User: Here are a thioredoxin from the Terrabacteria group and a nanobody designed against it.

Target: MKNVNLKEFQEELKQNELVLVDFYADWCGPCRMLAPVIQQVAAETQGKVKVLKVDVERERELAYIYNIASIPTLILFKNGKVVSEILGFRPKNVIINLIDQHA

Starting nanobody: QVQLVESGGGLVRPGGSLRLSCAASGSTSGILAMGWYRQAPGKQRELVARIFRGGRILYADSVKGRFTISRDNAKNAVYLQMNSLKPEDTAVYYCNAYSDSEGFSEYWGQGTQVTVSS

A model of the two together, with the target as the first chain:
């Protein structure tokens, strides 16, 4: 999994059909609980979905572009467009099912 | 396919004001944000101000309180009111847009020169 700035985010959306982005902050307890779940999702979807992380404290433009109002927020992109959004902590199977609906 | 056209640059004395305009045309429905960057000779291009579809605004620290970004959604235009101009503001100013019409894309205008000189 890769922490990205705006330029890297643009490049990854161009190179990958499906991209899952974890919008988080270090001070966010639920974000820390989600981190191992996201690692499992990345491992199980390797080669299908590119999994990225965005620190909303460092990347304010990205947070504003996608109207991030709470964290953690997961956004699934297909061909550079938002196709789904998950707010708050969710278990792995919920996230995997959502990915499969758009694969 | 977004085209951006800037206008309003020029020469002004320190303490003066200028208003830059940028009009977007083409596939404008997917625009997520519009803004201004500037590049002085020998320096990297830097963000000056950006206004987001959701209404939030970012300013560079060096221009806060002096510059104001605004938009006209009906005209797909953004404006940069630059007050209390300093020689350090001398640069080429570029309009910039992010859009999701054909994937996440970034578009640039041709630039307009702003020169602040005594």
């Amino acid at each position: 999994m890769k922490n990205v700035n705006l330029k890297e985010f643009q490049e990854e959306l161009k190179q990958n059909e499906l991209v899952l982005v974890d919008f988080y902050a270090d001070w966010c307890g639920p974000c820390r609980m989600l981190a191992p779940v996201i690692q499992q999702v990345a491992a199980e979807t390797q080669g299908k979905v590119k999994v990225l992380k965005v620190d909303v404290e460092r990347e304010r433009e990205l947070a504003y572009i996608y109207n991030i109002a709470s964290i953690p927020t997961l956004i699934l992109f297909k061909n550079g467009k938002v196709v789904s959004e998950i707010l708050g902590f969710r278990p792995k199977n919920v996230i995997i099912n959502l990915i499969d609906q758009h694969a | 396919q977004v085209q951006l056209v800037e206008s309003g640059g020029g020469l002004v004395r320190p303490g003066g004001s200028l208003r830059l305009s940028c009009a977007a045309s083409g596939s404008t429905s997917g625009i997520l944000a519009m803004g201004w960057y500037r590049q002085a000779p020998g320096k990297q291009r830097e963000l000056v101000a950006r206004i987001f579809r959701g209404g939030r605004i970012l300013y560079a620290d060096s221009v806060k309180g002096r510059f104001t970004i605004s938009r006209d959604n009906a005209k797909n235009a953004v404006y940069l009111q630059m007050n209390s101009l300093k020689p350090e503001d001398t640069a080429v100013y570029y309009c910039n847009a992010y859009s999701d019409s054909e994937g996440f894309s970034e578009y640039w205008g041709q630039g307009t020169q702003v020169t602040v000189s005594s």

How does the design sit?

Reply: The structures and binding changes here come from computation, not measurement. Numbering runs sequentially along each chain, without an antibody scheme.

The nanobody lies against helices of the target. In its CDR2, Arg50 forms a salt bridge with target Glu61, Phe52 covers target Glu61, Tyr64 and Ile65, and Arg56 and Leu58 also lean on Tyr64. Leu32 of CDR1 meets target Ile65. In CDR3, Tyr98 touches target Leu6 and Ile65, while Phe104 spans target Phe9, Gln10, Leu13, Ile65 and Tyr66. This design is the first baseline.

User: Say we put F52I+S101D into the nanobody. Gain, loss, or no real change in binding?

Reply: A large predicted loss, with no reliable pose. Isoleucine may not replace the ring's broad contact with target Glu61, Tyr64 and Ile65, though the change to Ser101, which only grazes target Lys81, could contribute. The baseline stays.

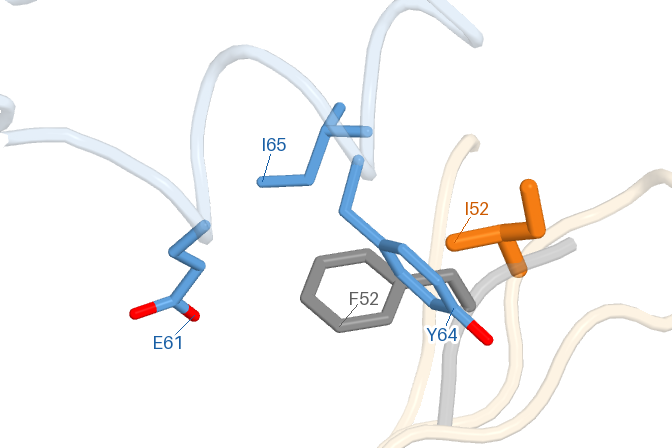
F52I by target Glu61, Tyr64 and Ile65, with the old side chain gray, the new one orange and target residues blue. Dashes in these pictures mark polar contacts in a single prediction; only those that persist from model to model count as bonds in the text.

User: Up, down, or flat: binding after L32N+L58Y?

Reply: Sharply down in the prediction, and the complex is left uncertain. Asparagine would put a polar group against greasy target Ile65, and tyrosine may crowd the spot where Leu58 meets target Glu61 and Tyr64. Neither is kept.

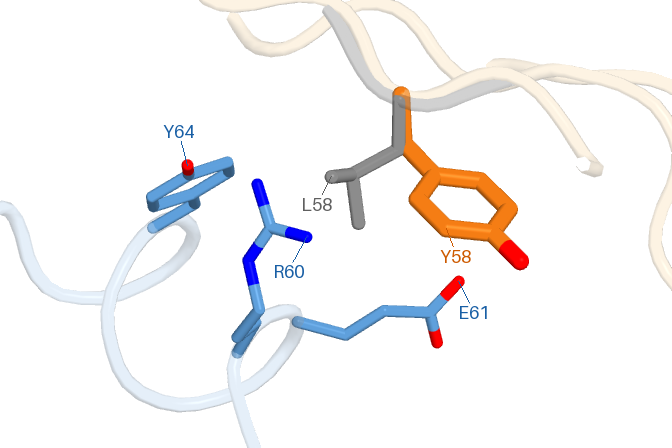
L58Y overlaid on the earlier pose, with target Arg60, Glu61 and Tyr64.

User: What is the impact of R50W+F52L+L58K on binding strength?

Reply: Predicted strength decreases, so the baseline holds. Trp50 reaches target Glu61, Tyr64 and Ile65 but gives up the salt bridge, and Leu52 and Lys58 retain only target Tyr64. New hydrogen bonds to target Tyr64 and Asn67 apparently fail to compensate.

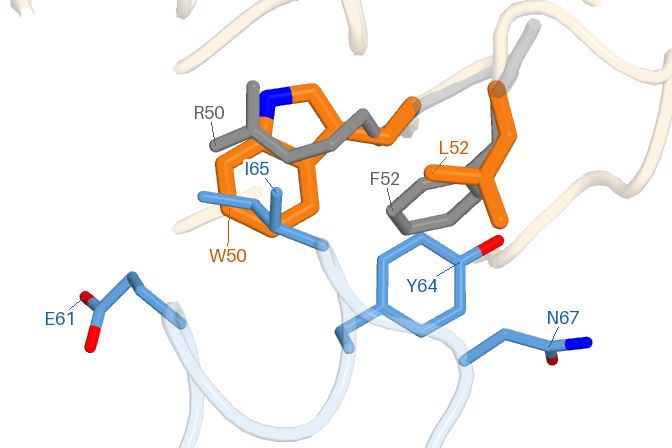
F52L and R50W by target Glu61, Tyr64, Ile65 and Asn67, with the old binder overlaid on the new pose.

User: Suppose we make L32P+D100T+S101Q. Gain, loss, or no real change?

Reply: No real change is predicted. Pro32 preserves the nonpolar contact with target Ile65, and Gln101, like serine, only skims target Lys81. Thr100 picks up target Tyr66 while Phe104 lets go of target Leu13, perhaps an even trade. The baseline is unchanged.

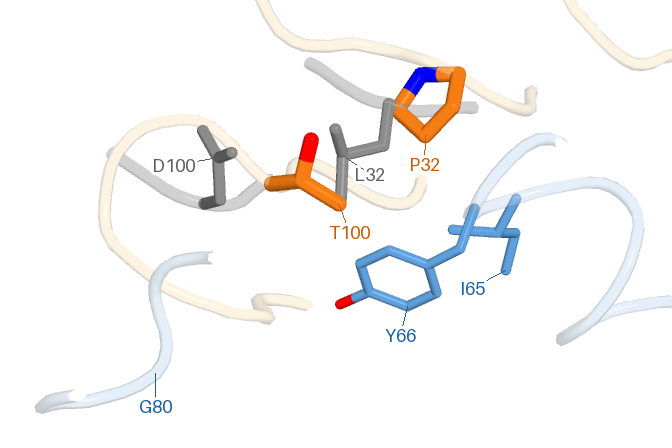
L32P and D100T with target Ile65, Tyr66 and Gly80.

User: Up, down, or flat after G54L+G103P+E106D?

Reply: Far down in the model, with no trustworthy placement. The original residues only brush target Asn67, Asn79, Gly80 and Gln10, so contacts explain little. Replacing two flexible glycines, one with rigid proline, might distort the loops. We keep the baseline.

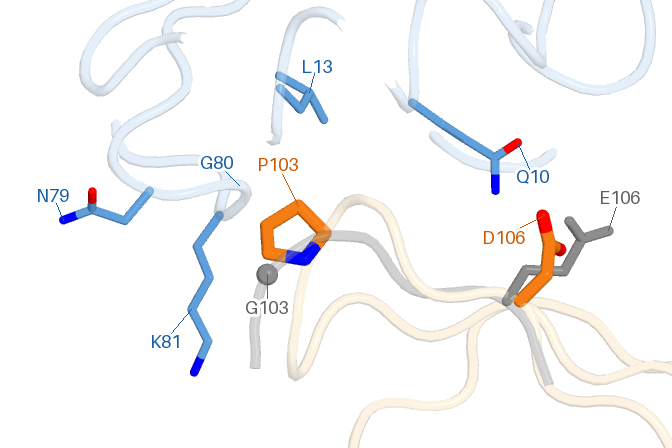
G103P and E106D overlaid on the earlier pose, near target Gln10, Leu13, Asn79, Gly80 and Lys81.

User: How does L58I+Y98E affect binding strength?

Reply: Predicted strength drops steeply, and no dependable pose emerges. Glutamate would put a charge where Tyr98 covers hydrophobic target Leu6 and Ile65. Isoleucine's different branching could also disturb the fit at target Glu61 and Tyr64. Both are dropped.

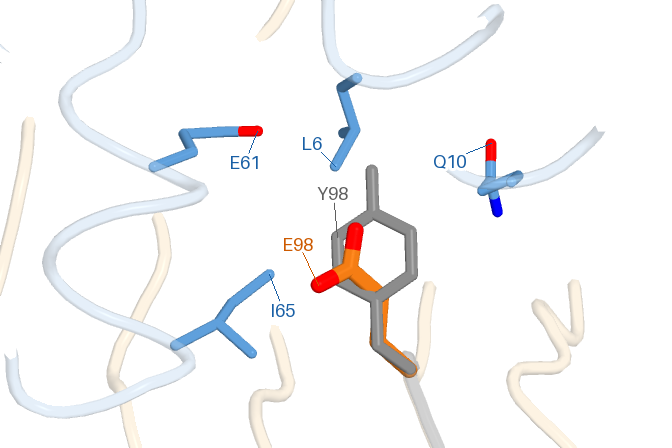
Y98E overlaid on the earlier pose, with target Leu6, Gln10, Glu61 and Ile65.

User: Say we introduce F52T+D100G+S105Q. Gain, loss, or no real change?

Reply: A heavy predicted loss, with the docking unresolved. Asp100 sits at the fringe and Ser105 has no lasting target contact, so suspicion falls on small, polar threonine replacing the ring over target Tyr64 and Ile65. The baseline remains.

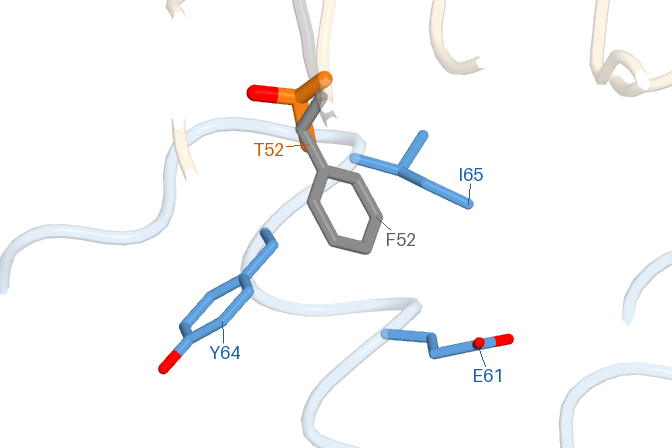
F52T overlaid on the earlier pose, with target Glu61, Tyr64 and Ile65.

User: Binding after G54K+F104M+E106G: up, down, or flat?

Reply: Down, by prediction, so none is kept. Met104 gives up target Leu13 and Tyr66 but gains Leu6 and a backbone hydrogen bond to Gln10. Lys54 settles against target Asn67, Gly106 stays marginal, and Asp100 gains a salt bridge with target Lys81. These mixed changes don't clearly explain the decline.

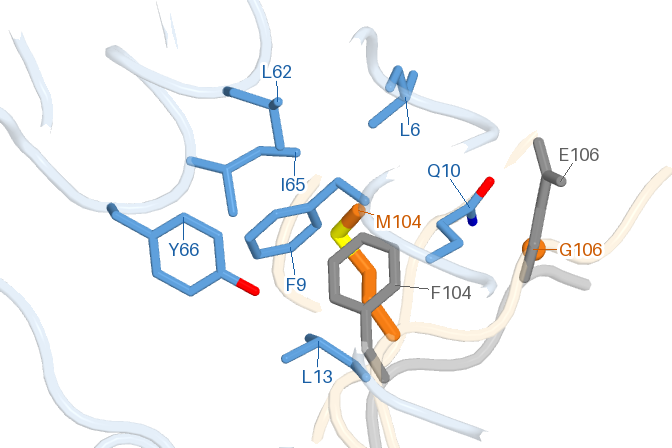
F104M and E106G with target Leu6, Phe9, Gln10, Leu13, Ile65 and Tyr66.

User: What does L58M+F104Y do to binding strength?

Reply: It falls greatly in the prediction, which finds no convincing arrangement. Tyrosine adds a hydroxyl that may be hard to bury among target Phe9, Leu13 and Ile65, and flexible methionine may fit target Tyr64 less snugly than leucine. The baseline stands.

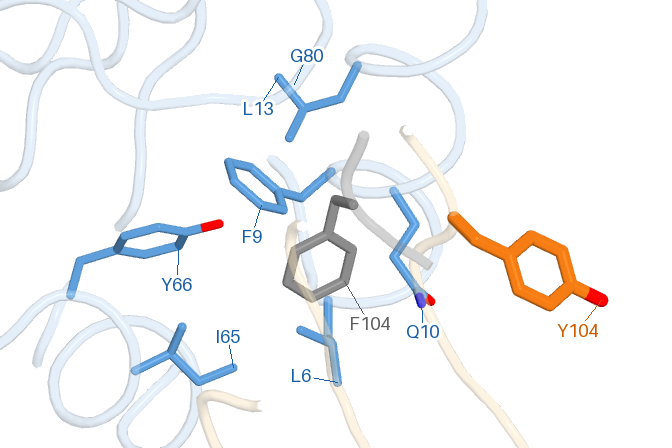
F104Y overlaid on the earlier pose, with target Leu6, Phe9, Gln10, Leu13, Ile65 and Tyr66.

User: Imagine R56D+L58P. Gain, loss, or no real change?

Reply: A large computed loss, without a credible pose. Both original side chains rest on target Tyr64. Aspartate is short and brings negative charge toward a helix already bearing target Glu61, while proline may disrupt the nanobody's strand. Neither goes forward.

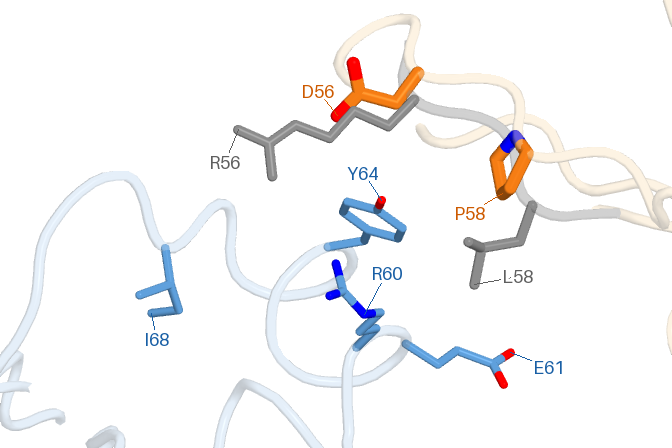
L58P and R56D with target Arg60, Glu61, Tyr64 and Ile68.

User: Up, down, or flat with R56Q+S99D+F104L?

Reply: Up, in the prediction, and this becomes the baseline. Gln56 keeps target Tyr64, and its amide suits a new hydrogen bond to target Asn67. Leu104 retains target Phe9, Gln10 and Ile65, releases Leu13 and Tyr66, and adds a backbone hydrogen bond to Gln10. Asp99 makes no stable contact, while Asp100 pairs with target Lys81. Those Gln10 and Lys81 bonds also appear in the losing Met104 variant, so they don't guarantee a gain.

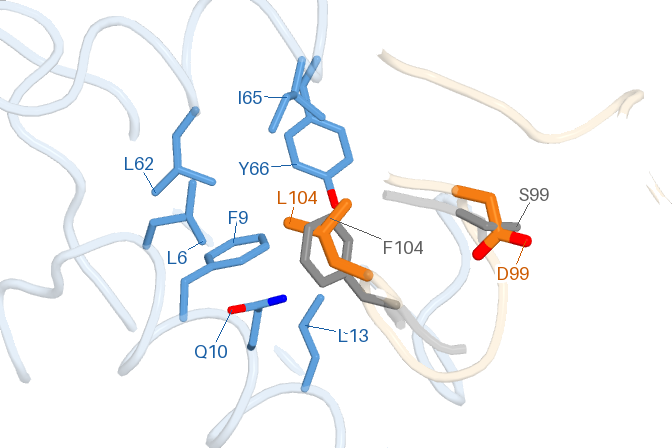
F104L and S99D with target Leu6, Phe9, Gln10, Leu13, Ile65 and Tyr66.

User: What is the effect of F52V+L58G on binding strength?

Reply: Predicted strength decreases. Val52 keeps target Tyr64 and reaches Asn67 but loses Glu61 and Ile65. Gly58 has no side chain to offer, and Gln56 loses its hydrogen bond. Tyr37 now bonds to target Glu61 and Arg50 meets target Tyr64, seemingly too little to replace the hydrophobic cover. The baseline stays.

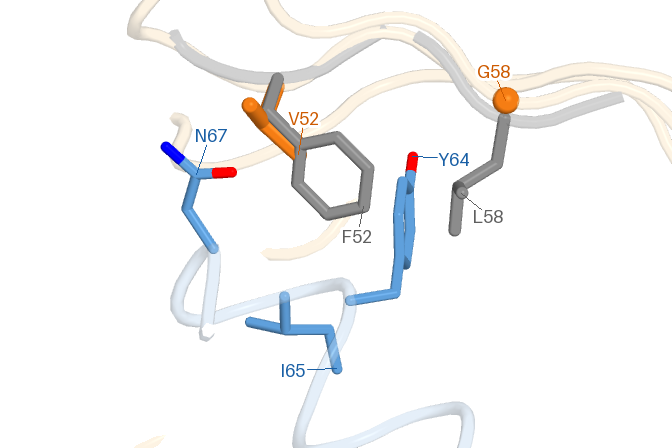
F52V and L58G by target Tyr64, Ile65 and Asn67, with the old binder overlaid on the new pose.

User: Say we make R50S+D100E. Gain, loss, or no real change?

Reply: A predicted gain, and both join the baseline. The salt bridges from Arg50 to target Glu61 and Asp100 to target Lys81 disappear, leaving only glancing contacts. Instead, framework Tyr37 hydrogen-bonds to target Glu61, and Glu106 forms a salt bridge with target Lys7. Serine may leave Glu61 more room to meet Tyr37, though neither mutation is tested alone.

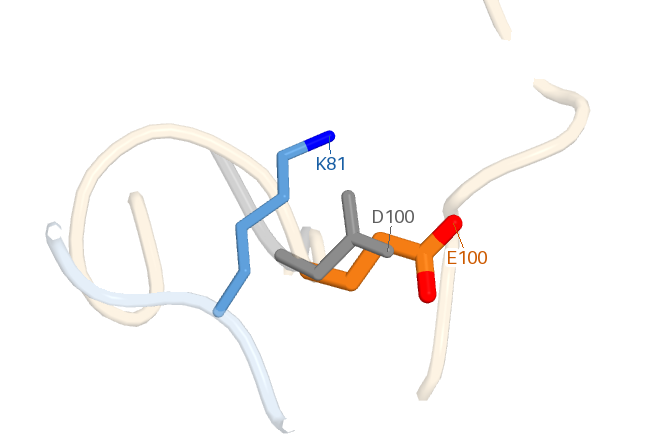
D100E with target Lys81.

User: Up, down, or flat after L58F+L104I?

Reply: Well down in the model, with no clear binding mode. In the baseline, Leu58 fits against target Arg60, Glu61 and Tyr64, and Leu104 against target Phe9, Gln10, Ile65 and Tyr66. Both replacements are hydrophobic too, which suggests shape matters at one site or both. The leucines stay.

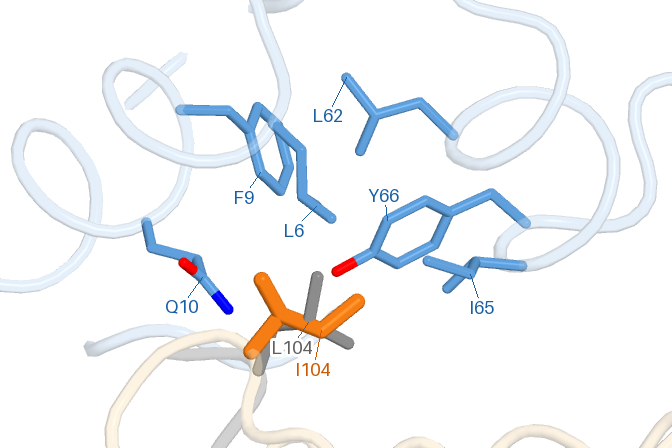
L104I with target Leu6, Phe9, Gln10, Leu62, Ile65 and Tyr66.

User: How does binding strength respond to F52H+E106Y?

Reply: It is predicted to decrease severely, and the pose is uncertain. Histidine offers target Tyr64 and Ile65 a smaller, more polar ring, and tyrosine cannot keep Glu106's salt bridge with target Lys7. Either could matter, and the baseline holds.

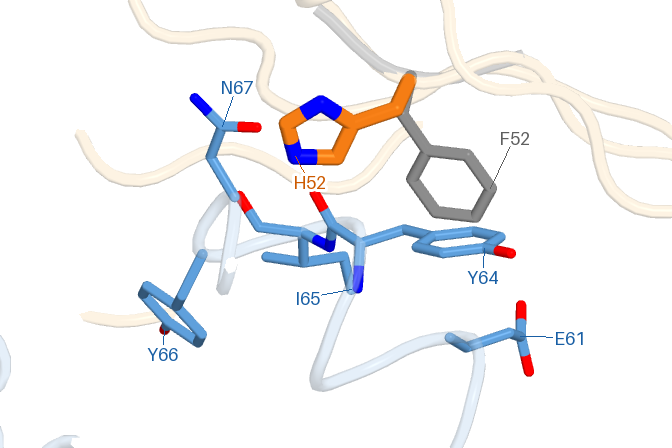
F52H overlaid on the earlier pose, with target Glu61, Tyr64, Ile65, Tyr66 and Asn67.

User: Suppose we add E102D+L104V. Gain, loss, or no real change?

Reply: A large predicted loss, so both are discarded. Val104 keeps target Phe9, Ile65, Tyr66 and the backbone hydrogen bond to Gln10, but no longer nestles against Gln10. Asp102 remains peripheral, and Gly103 gains a backbone bond with target Gly80. Valine may be too short, but these modest shifts hardly explain so big a drop.

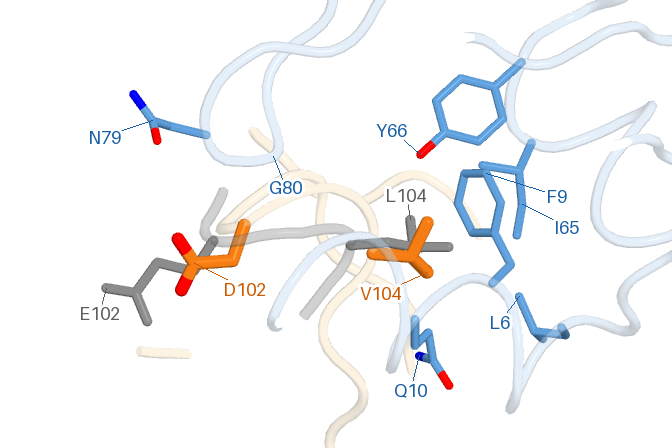
L104V and E102D with target Leu6, Phe9, Gln10, Ile65, Tyr66, Asn79 and Gly80.

User: Binding after F52T+S101Y+L104V: up, down, or flat?

Reply: Steeply down in the prediction, with no firm placement. Positions 52 and 104 both contact target Ile65, and shrinking them together probably strips much of the hydrophobic contact. Tyr101 also adds bulk near target Lys81. The baseline is retained.

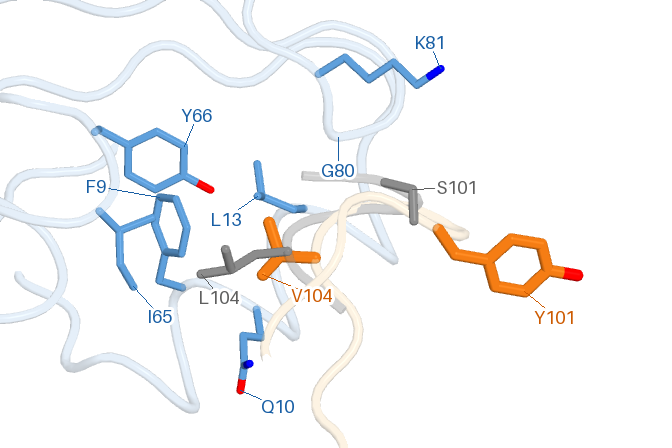
L104V and S101Y with target Phe9, Gln10, Leu13, Ile65, Tyr66, Gly80 and Lys81.

User: What impact does L32F+Q56L+I57V have on binding strength?

Reply: Predicted strength decreases greatly, leaving no reliable complex. Phe32 may be too bulky against target Ile65, and leucine cannot make Gln56's side-chain hydrogen bond to target Asn67. Ile57 only brushes target Tyr64. None carries forward.

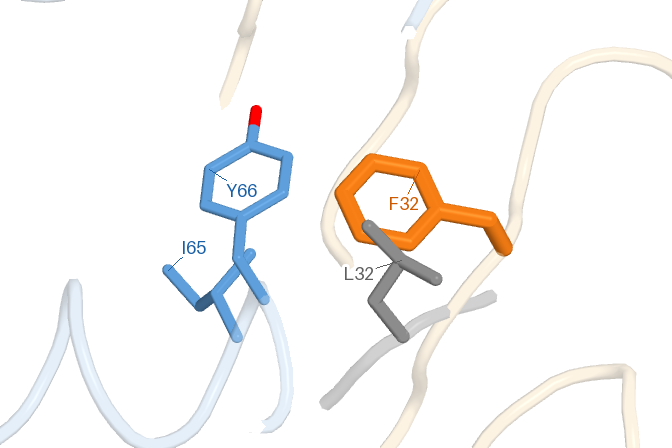
L32F with target Ile65 and Tyr66.

User: Say we introduce G54A+E102G. Gain, loss, or no real change?

Reply: A predicted gain, giving a new baseline. Alanine's methyl group turns a faint touch on target Asn67 into a proper contact, while Gly102, like glutamate, only skims target Lys14. Glu106 trades its salt bridge with target Lys7 for a hydrogen bond to target Gln10. The added methyl plausibly helps, but so might the more flexible CDR3.

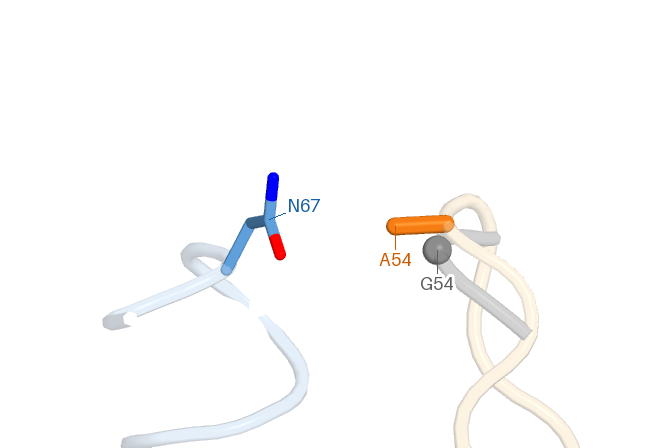
G54A with target Asn67.

User: Which design comes out best overall?

Reply: That last one, carrying R50S+G54A+R56Q+S99D+D100E+E102G+F104L. Its predicted binding is far better than the start's, and its interface is modelled with confidence.

Final nanobody: QVQLVESGGGLVRPGGSLRLSCAASGSTSGILAMGWYRQAPGKQRELVASIFRAGQILYADSVKGRFTISRDNAKNAVYLQMNSLKPEDTAVYYCNAYDESGGLSEYWGQGTQVTVSS

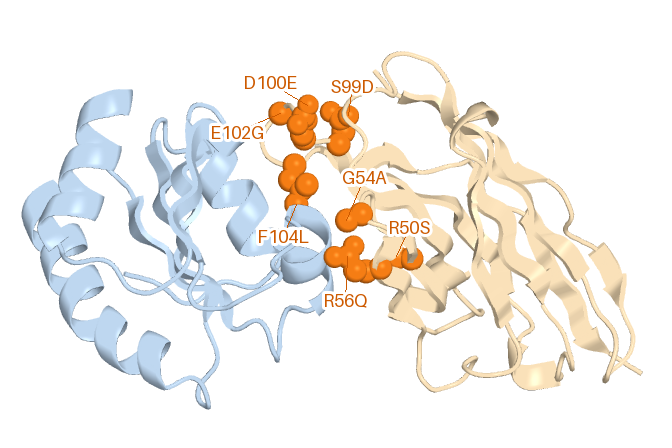
The whole final complex, with the target pale blue, the nanobody pale orange and the side chains that differ from the start as orange spheres.

User: What does this target want from a binder?

Reply: The predictions favor hydrophobic cover around target Tyr64 and Ile65. Nanobody Leu32, Phe52, Tyr98 and Leu104 converge on target Ile65, while Phe52 and Leu58 flank target Tyr64. Every variant replacing Phe52 or Leu58 fares worse, which argues for a nonpolar ring at 52 and leucine at 58. Leucine appears to suit 104, against target Phe9, Gln10 and Tyr66, and 32 seems to want a modest nonpolar side chain, with proline tolerated.

Around that core, the favored design has small residues at 50 and 54, and hydrogen bonds from Tyr37 to target Glu61, Gln56 to target Asn67 and Glu106 to target Gln10. The salt bridges seen along the way appear dispensable.

The predictions discourage smaller or polar residues at 52, charge at 98, valine, isoleucine or tyrosine at 104, and long side chains at 54. Because mutations always arrive in groups, each of these preferences is an inference.